Interviewer: We have a nanobody modelled against a bacterial lipocalin-like domain-containing protein, with each chain numbered sequentially rather than by an antibody scheme.

The target is: MIDQLCTAHEADGAPLVPLRLEMAMKRRARHLAALAAVLSAGCSGAPRQELAPDAEALVGVWRVDLRPTPDAEPYYQEFIVEGVEGDTIRGTFYGTPIEHGRINTDWGQVRFAFTTADGSGPYNTSGVLSGTRVQGTTHSLGRRFLAVWSAERTP

The starting design is: QVQLQESGGGLVQAGGSLRLSCAASGITSNDYIAAWYRQTPGKQRERIAIILSGGNAFYVDSVKGRFTISRDDAKNTMYLQMNSLIPEDTAVYYCNLQLIRGKTVEEFWGRGTQVTVSS

Structure prediction before any mutation:
């Protein structure tokens, strides 16, 4: 079901995402940092700030299991992160180029989001690097389903 | 139209080296992902090395440390340097290219080149 409709290669001319994509994120990240500082202010041993996790850890080739239900047989596809630069990510997902890829490391993990599209319409994907695995979701806007998936590194 | 042509295969003694080349014609962009696959009779084709457009390379464990994938964007050619060859490396080697064209990826395959490692 999900397998055959997720095949890429045809979505020329898919609509672009509107302007103002990043303004809310930068503003919210700054506000959240301020809130964390306020919560810590009353203690003589203020928590040591950890360095932000390294987004380069996401670069590479990931085997994504897109099985349609938890008890189904595995259905593997690839998520290739070709590079990260600043707060952007590029690569392919399910053989489709990533568009509008963003990364946020301000919350203690490498979190990301991007869009892809095929003949069935656009998809929104988001995920998080948790240890050695990626956990993610892919929301089909054209077919209106939410895929839940995990990924591990491939060779 | 894009075409891939492998060369550099042949017969080599165990412990020896070979360098495979994959020349791409018809390419108008360096925005591609390139890989080497190999296949032995009766088994599925296996990707053994992949190089991303930024130059990062990844390998399966059986070849890591012995094989090196590289690319020369000026010549539209990718390479596989194979060192310390063992008989288990005997296979048909295929180059593969995933060309990123705006919102689509187009995949191309070479015809393959035989590598035979004798003891």
């Amino acid at each position: 079901m999900i397998d055959q409709l997720c095949t890429a290669h045809e979505a020329d001319g898919a609509p672009l995402v509107p302007l103002r994509l990043e303004m809310a994120m930068k503003r919210r990240a700054r506000h959240l940092a301020a809130l964390a500082a306020v919560l810590s202010a009353g203690c003589s041993g203020a928590p040591r700030q950890e360095l932000a996790p390294d987004a380069e850890a996401l670069v590479g080739v990931w085997r994504v299991d897109l099985r349609p239900t938890p008890d189904a047989e595995p259905y593997y596809q690839e998520f290739i992160v070709e590079g990260v630069e600043g707060d952007t990510i590029r690569g392919t997902f399910y053989g489709t180029p990533i568009e509008h890829g963003r990364i946020n490391t301000d919350w203690g993990q490498v979190r990301f989001a991007f869009t892809t599209a095929d003949g069935s319409g656009p998809y929104n994907t988001s995920g998080v690097l948790s240890g050695t695995r990626v956990q993610g979701t892919t929301h089909s806007l054209g077919r209106r389903f939410l895929a839940v998936w995990s990924a591990e590194r491939t060779p | 139209q894009v075409q891939l042509q492998e060369s550099g295969g042949g017969l080599v003694q165990a412990g020896g080296s070979l360098r495979l080349s994959c020349a791409a014609s018809g390419i108008t962009s360096n925005d591609y992902i390139a890989a080497w696959y190999r296949q032995t009779p009766g088994k599925q084709r296996e990707r053994i090395a992949i190089i991303l457009s930024g130059g990062n390379a990844f390998y399966v464990d059986s070849v890591k440390g012995r094989f090196t994938i590289s690319r020369d964007d000026a010549k539209n050619t990718m390479y596989l340097q194979m060192n310390s060859l063992i008989p288990e490396d005997t296979a048909v080697y295929y180059c593969n290219l995933q060309l990123i064209r705006g919102k689509t990826v187009e995949e191309f395959w070479g015809r393959g080149t035989q590598v035979t490692v004798s003891s």

How does it sit?

Designer: It lies across the target's strands and neighbouring loops. The binder's I33 and L52 rest on target I80 and E82, and its S53 hydrogen-bonds to E82 and R90. Binder I50 covers target V61, I100 covers T92 and P97, and framework R47 forms a salt bridge with target E78. Every structure and outcome here comes from computation, with no laboratory measurement behind it.

Interviewer: In CDR1, D31 sits near target E82. Explain what D31→Y does to predicted binding.

Designer: It enhances it, and this variant becomes the parent. Y31 packs against E82. The gain probably comes from removing repulsion between two negative charges while adding a ring that covers the glutamate.

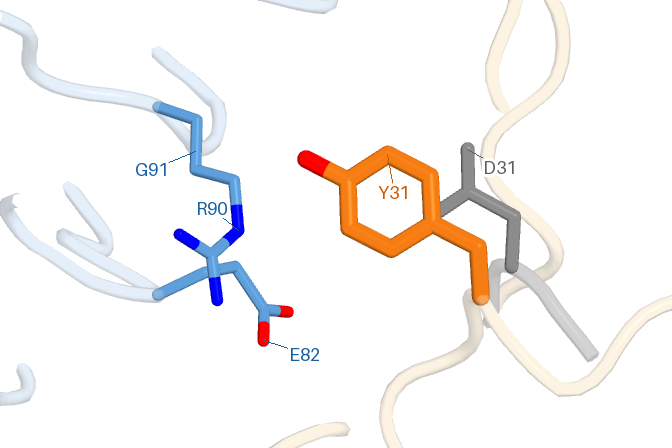
D31→Y beside target E82, R90 and G91, with the old side chain gray, the new one orange and target residues blue. Dashes in these pictures mark polar contacts in a single prediction; the text counts only contacts that most of the models share.

Interviewer: In CDR2, N56 grazes target V59, and F58 lies against G60 and P155. Do N56→I and F58→H together compromise recognition?

Designer: Yes, predicted recognition suffers badly, so the parent stays. No reliable pose emerges, leaving no contacts to explain the loss or assign it to either replacement.

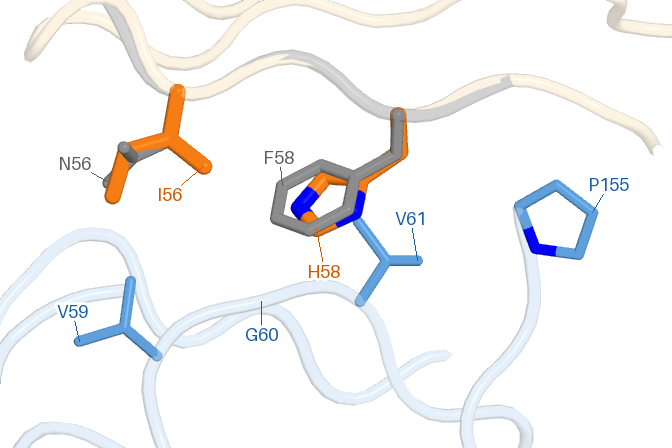
N56→I and F58→H laid onto the parent's pose, near target V59, G60, V61 and P155.

Interviewer: L52, also in CDR2, rests on target I80 and E82. If the binder carried L52→P, would predicted binding get stronger?

Designer: No, it would weaken sharply, and we keep leucine. The pose becomes uncertain. Proline has less reach and constrains the backbone, so it may both lose packing and disturb neighbouring S53.

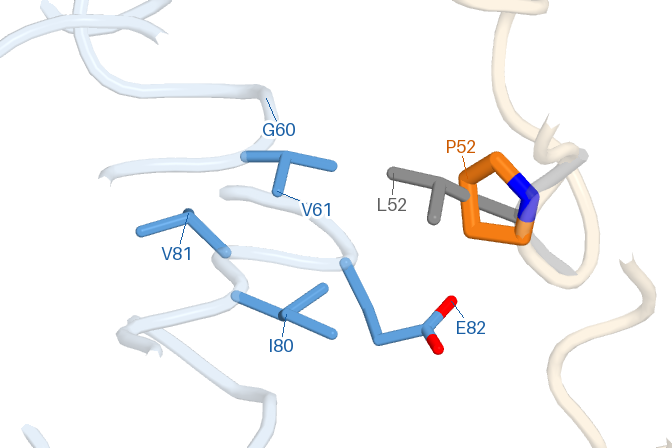
L52→P laid onto the parent's pose, near target I80, V81 and E82.

Interviewer: N30 has no steady target contact, N56 grazes target V59, and G102 in CDR3 brushes P97. What do N30→S, N56→Y and G102→D do to predicted affinity?

Designer: They raise it, and all three carry forward. Y56 packs on target V59 and hydrogen-bonds to target E56, while Y31 gains a hydrogen bond to the target's G91 backbone. S30 stays unengaged, and D102 only skims target P97 and E99. Tyrosine's reach is a plausible contributor, but no replacement is isolated.

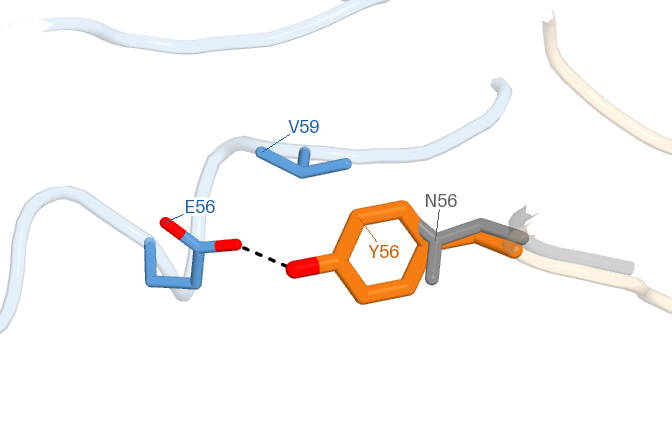
N56→Y beside target E56 and V59.

Interviewer: L52 packs on target I80 and E82, and S53 hydrogen-bonds to E82, including through the backbone. Would you expect L52→N with S53→K to destabilise the complex?

Designer: Yes, likely severely, so the parent stands. There is no dependable pose. Lysine might seem suited to a glutamate, but it could be too long here, and asparagine gives up leucine's hydrophobic surface. Either could be responsible.

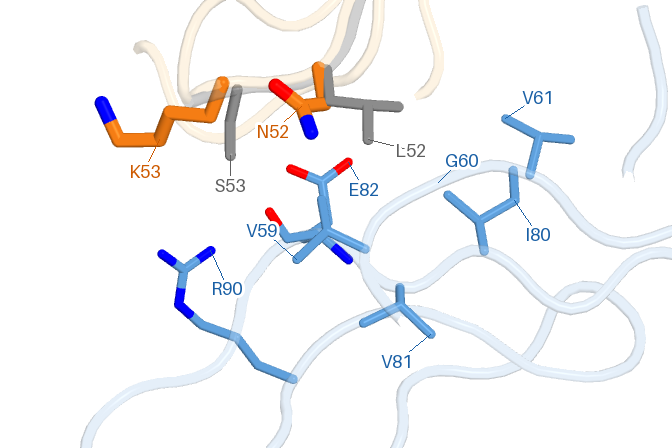
L52→N and S53→K laid onto the parent's pose, near target I80, E82 and R90.

Interviewer: R101 in CDR3 only brushes target P97. Explain what R101→G does to predicted binding.

Designer: It leaves it about unchanged, and the parent is retained. Glycine makes similarly faint contact with P97, suggesting that the arginine side chain contributes little.

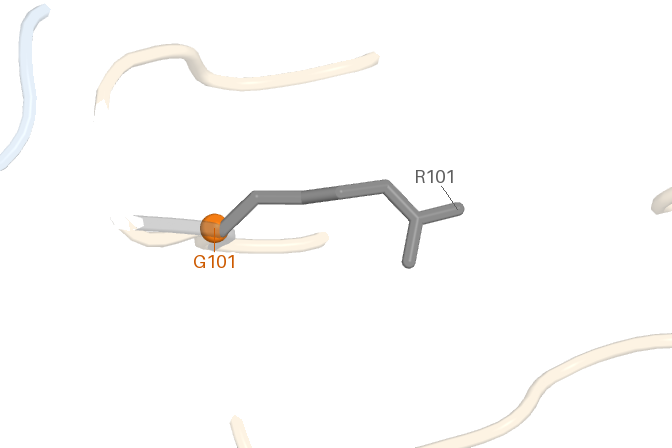
R101→G, with the parent laid onto the new pose and no target residue close enough to draw.

Interviewer: Now combine L99→M, at a position without steady target contact, with R101→G beside target P97. Is recognition compromised?

Designer: No, predicted recognition is essentially unaffected, and the parent stays. M99 finds no steady partner and G101 still skims P97. Both probably lie too far from the target to matter much.

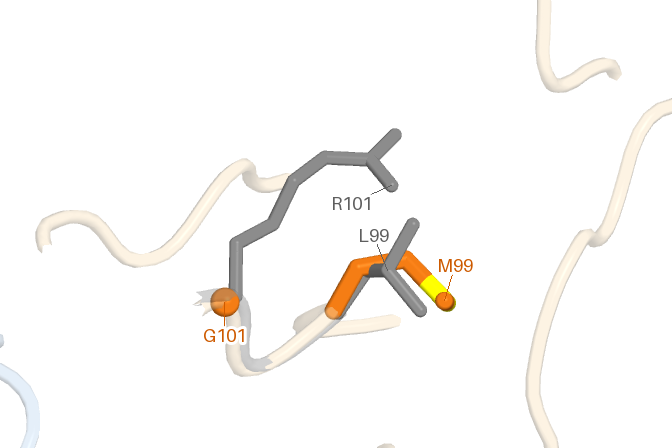
L99→M and R101→G, with no target residue close enough to draw.

Interviewer: Return to L52 on target I80 and E82, and S53 bonded to E82. With L52→F and S53→R, would predicted binding get stronger?

Designer: No, it would be far weaker, and neither is kept. No trustworthy pose forms. Both side chains grow, so crowding is plausible. Together with the other variants here, this suggests a need for precise fit, although S53 is never changed alone.

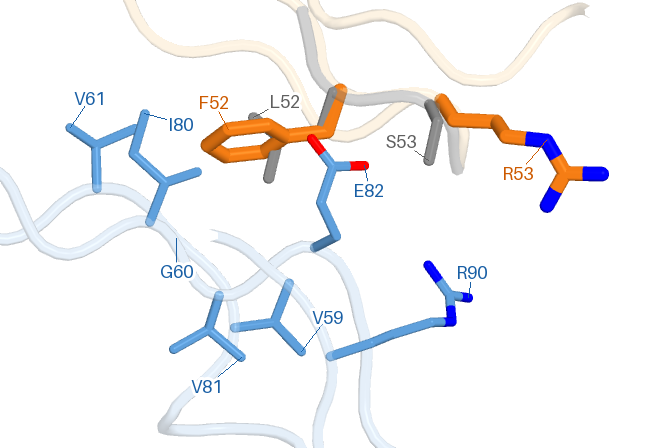
L52→F and S53→R laid onto the parent's pose, near target I80, E82 and R90.

Interviewer: G54 grazes target E82, Y56 contacts target E56 and V59, and I100 packs on E82, T92 and P97. What do G54→D, Y56→L and I100→T do to predicted affinity?

Designer: They lower it greatly, so the parent remains. Without a reliable pose, I can only list suspects: aspartate brings negative charge toward E82, leucine lacks tyrosine's hydrogen-bonding hydroxyl, and threonine offers less hydrophobic surface than isoleucine.

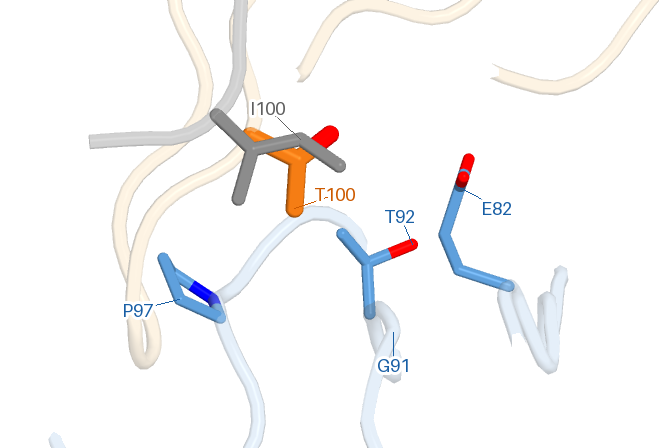
I100→T laid onto the parent's pose, near target E82, G91, T92 and P97.

Interviewer: F58 lies against target G60, and R101 brushes P97. Would you expect F58→S with R101→G to destabilise the complex?

Designer: No, it is likely stabilised, and this becomes the parent. S58 packs on target P155. Y56 gives up its bond to target E56, but gains packing on G60 and a hydrogen bond to R153, while I33 loses contact with E82. Since R101→G alone is neutral, F58→S probably drives the gain, perhaps by making room for Y56.

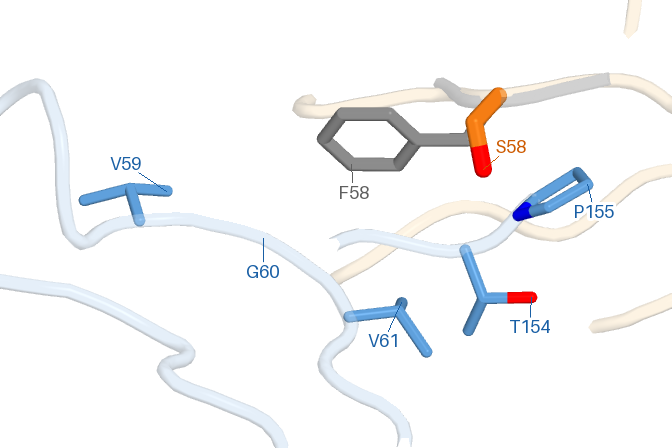
F58→S near target V59, G60, V61, T154 and P155.

Interviewer: I100 packs on target E82, T92 and P97, and T104 just reaches P97. Explain what I100→Y with T104→M does to predicted binding.

Designer: It impairs it heavily, so we keep the parent. Y100 hydrogen-bonds to target E82 and packs on E82, G91 and T92, but leaves P97, which M104 merely grazes. The bonds from Y31 to target G91 and from S53 to target R90 disappear, as does V105's packing on target T96. The ring may be displacing its neighbours.

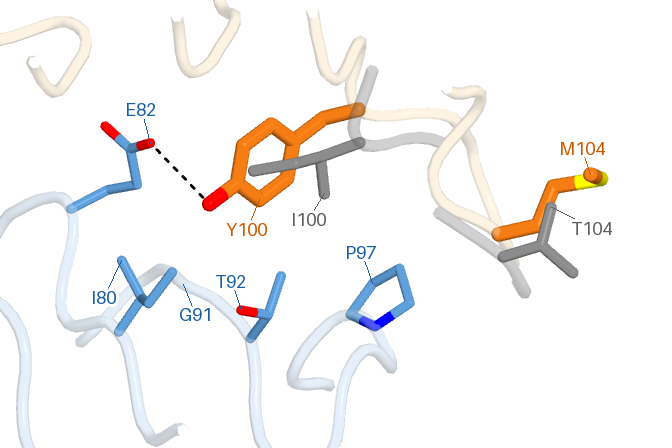
I100→Y and T104→M near target I80, E82, G91, T92 and P97.

Interviewer: Take I100 again, on target E82, T92 and P97, with G101 skimming P97. Do I100→F and G101→Q compromise recognition?

Designer: Yes, predicted recognition falls steeply, and the parent stays. F100 also trades target P97 for G91, and Q101 has no steady contact. S58 gains a bond to the target's P155 backbone, but Y31 loses E82 and G91, and S53 loses R90. The recurring pattern points toward aromatic bulk at 100, without isolating it.

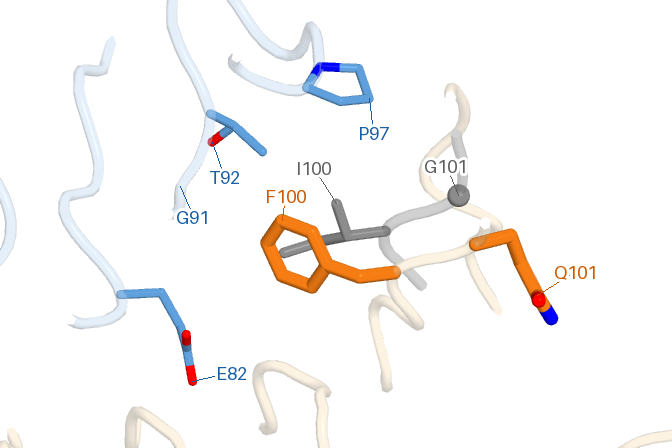
I100→F and G101→Q near target E82, G91, T92 and P97.

Interviewer: I50 in CDR2 covers target V61. If the binder carried I50→F, would predicted binding get stronger?

Designer: No, it would weaken greatly, so isoleucine stays. F50 still packs on V61, but L52 loses target I80, S58 loses P155, and V105 shifts from T96 to T92. The larger ring probably props the surfaces apart.

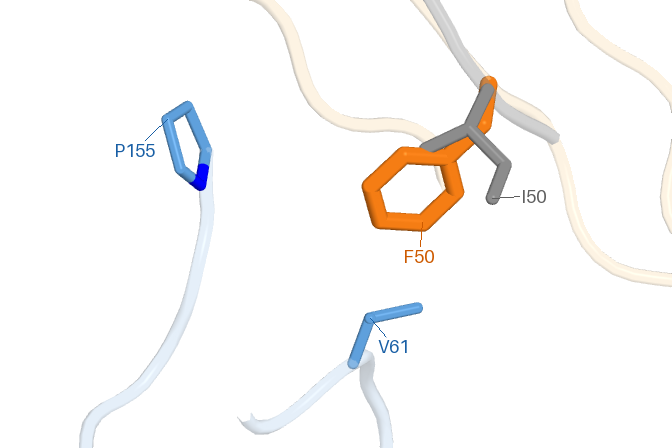
I50→F beside target V61 and P155.

Interviewer: I33 rests on target I80, Y56 contacts V59, G60 and R153, and I100 packs on E82, T92 and P97. What do I33→V, Y56→R and I100→F do to predicted affinity?

Designer: They lower it sharply, and none is kept. V33 touches target E82 instead of I80. R56 bonds to the target's V59 backbone but sits near the like-charged R153. F100 leaves P97 and reaches R90 and G91. Y31 again loses E82 and G91, and L52 loses I80. New contacts from S58 to target T154 and K103 to target E99 don't compensate. Repulsion and crowding may both contribute.

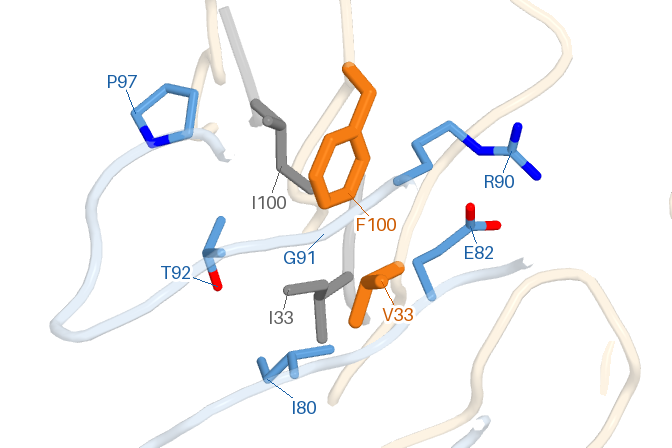
I33→V and I100→F near target I80, E82, R90, G91, T92 and P97.

Interviewer: Y59 in CDR2 lightly touches target P155. Would you expect Y59→H to destabilise the complex?

Designer: No, stability likely stays about the same, and the parent is retained. Histidine touches P155 just as lightly, which suggests a peripheral position.

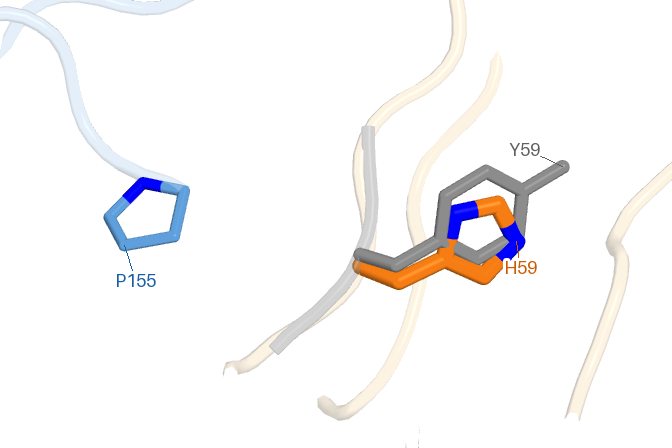
Y59→H beside target P155.

Interviewer: Which design comes out best overall?

Designer: The one carrying N30→S, D31→Y, N56→Y, F58→S, R101→G and G102→D. It has a confidently modelled interface and is predicted to bind far better than the start.

Its sequence is: QVQLQESGGGLVQAGGSLRLSCAASGITSSYYIAAWYRQTPGKQRERIAIILSGGYASYVDSVKGRFTISRDDAKNTMYLQMNSLIPEDTAVYYCNLQLIGDKTVEEFWGRGTQVTVSS

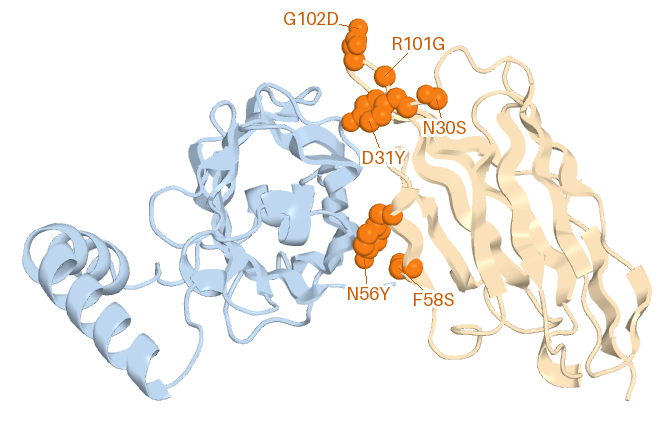
The final complex, with the target pale blue, the binder pale orange and side chains differing from the start as orange spheres.

Interviewer: So what does this target want from a binder?

Designer: The predictions favor a close fit around target E82, with Y31 packing against it and small, polar S53 hydrogen-bonding to it and R90. They favor medium aliphatic side chains at binder positions 33, 50, 52 and 100, covering target I80, V61, T92 and P97. Tyrosine at 56, with a small serine at 58, suits the target's V59, G60, R153 and P155 patch. Binder R47 and K103 pair with target E78 and E99, and V105 covers G95 to P97, though those three go untested. Binder positions 59, 99 and 101 tolerate some change.

The predictions disfavor negative charge at 31, proline at 52 and phenylalanine at 50. Less certainly, because those replacements come in combination, they argue against aromatics at 100, long basic side chains at 53 and arginine facing target R153.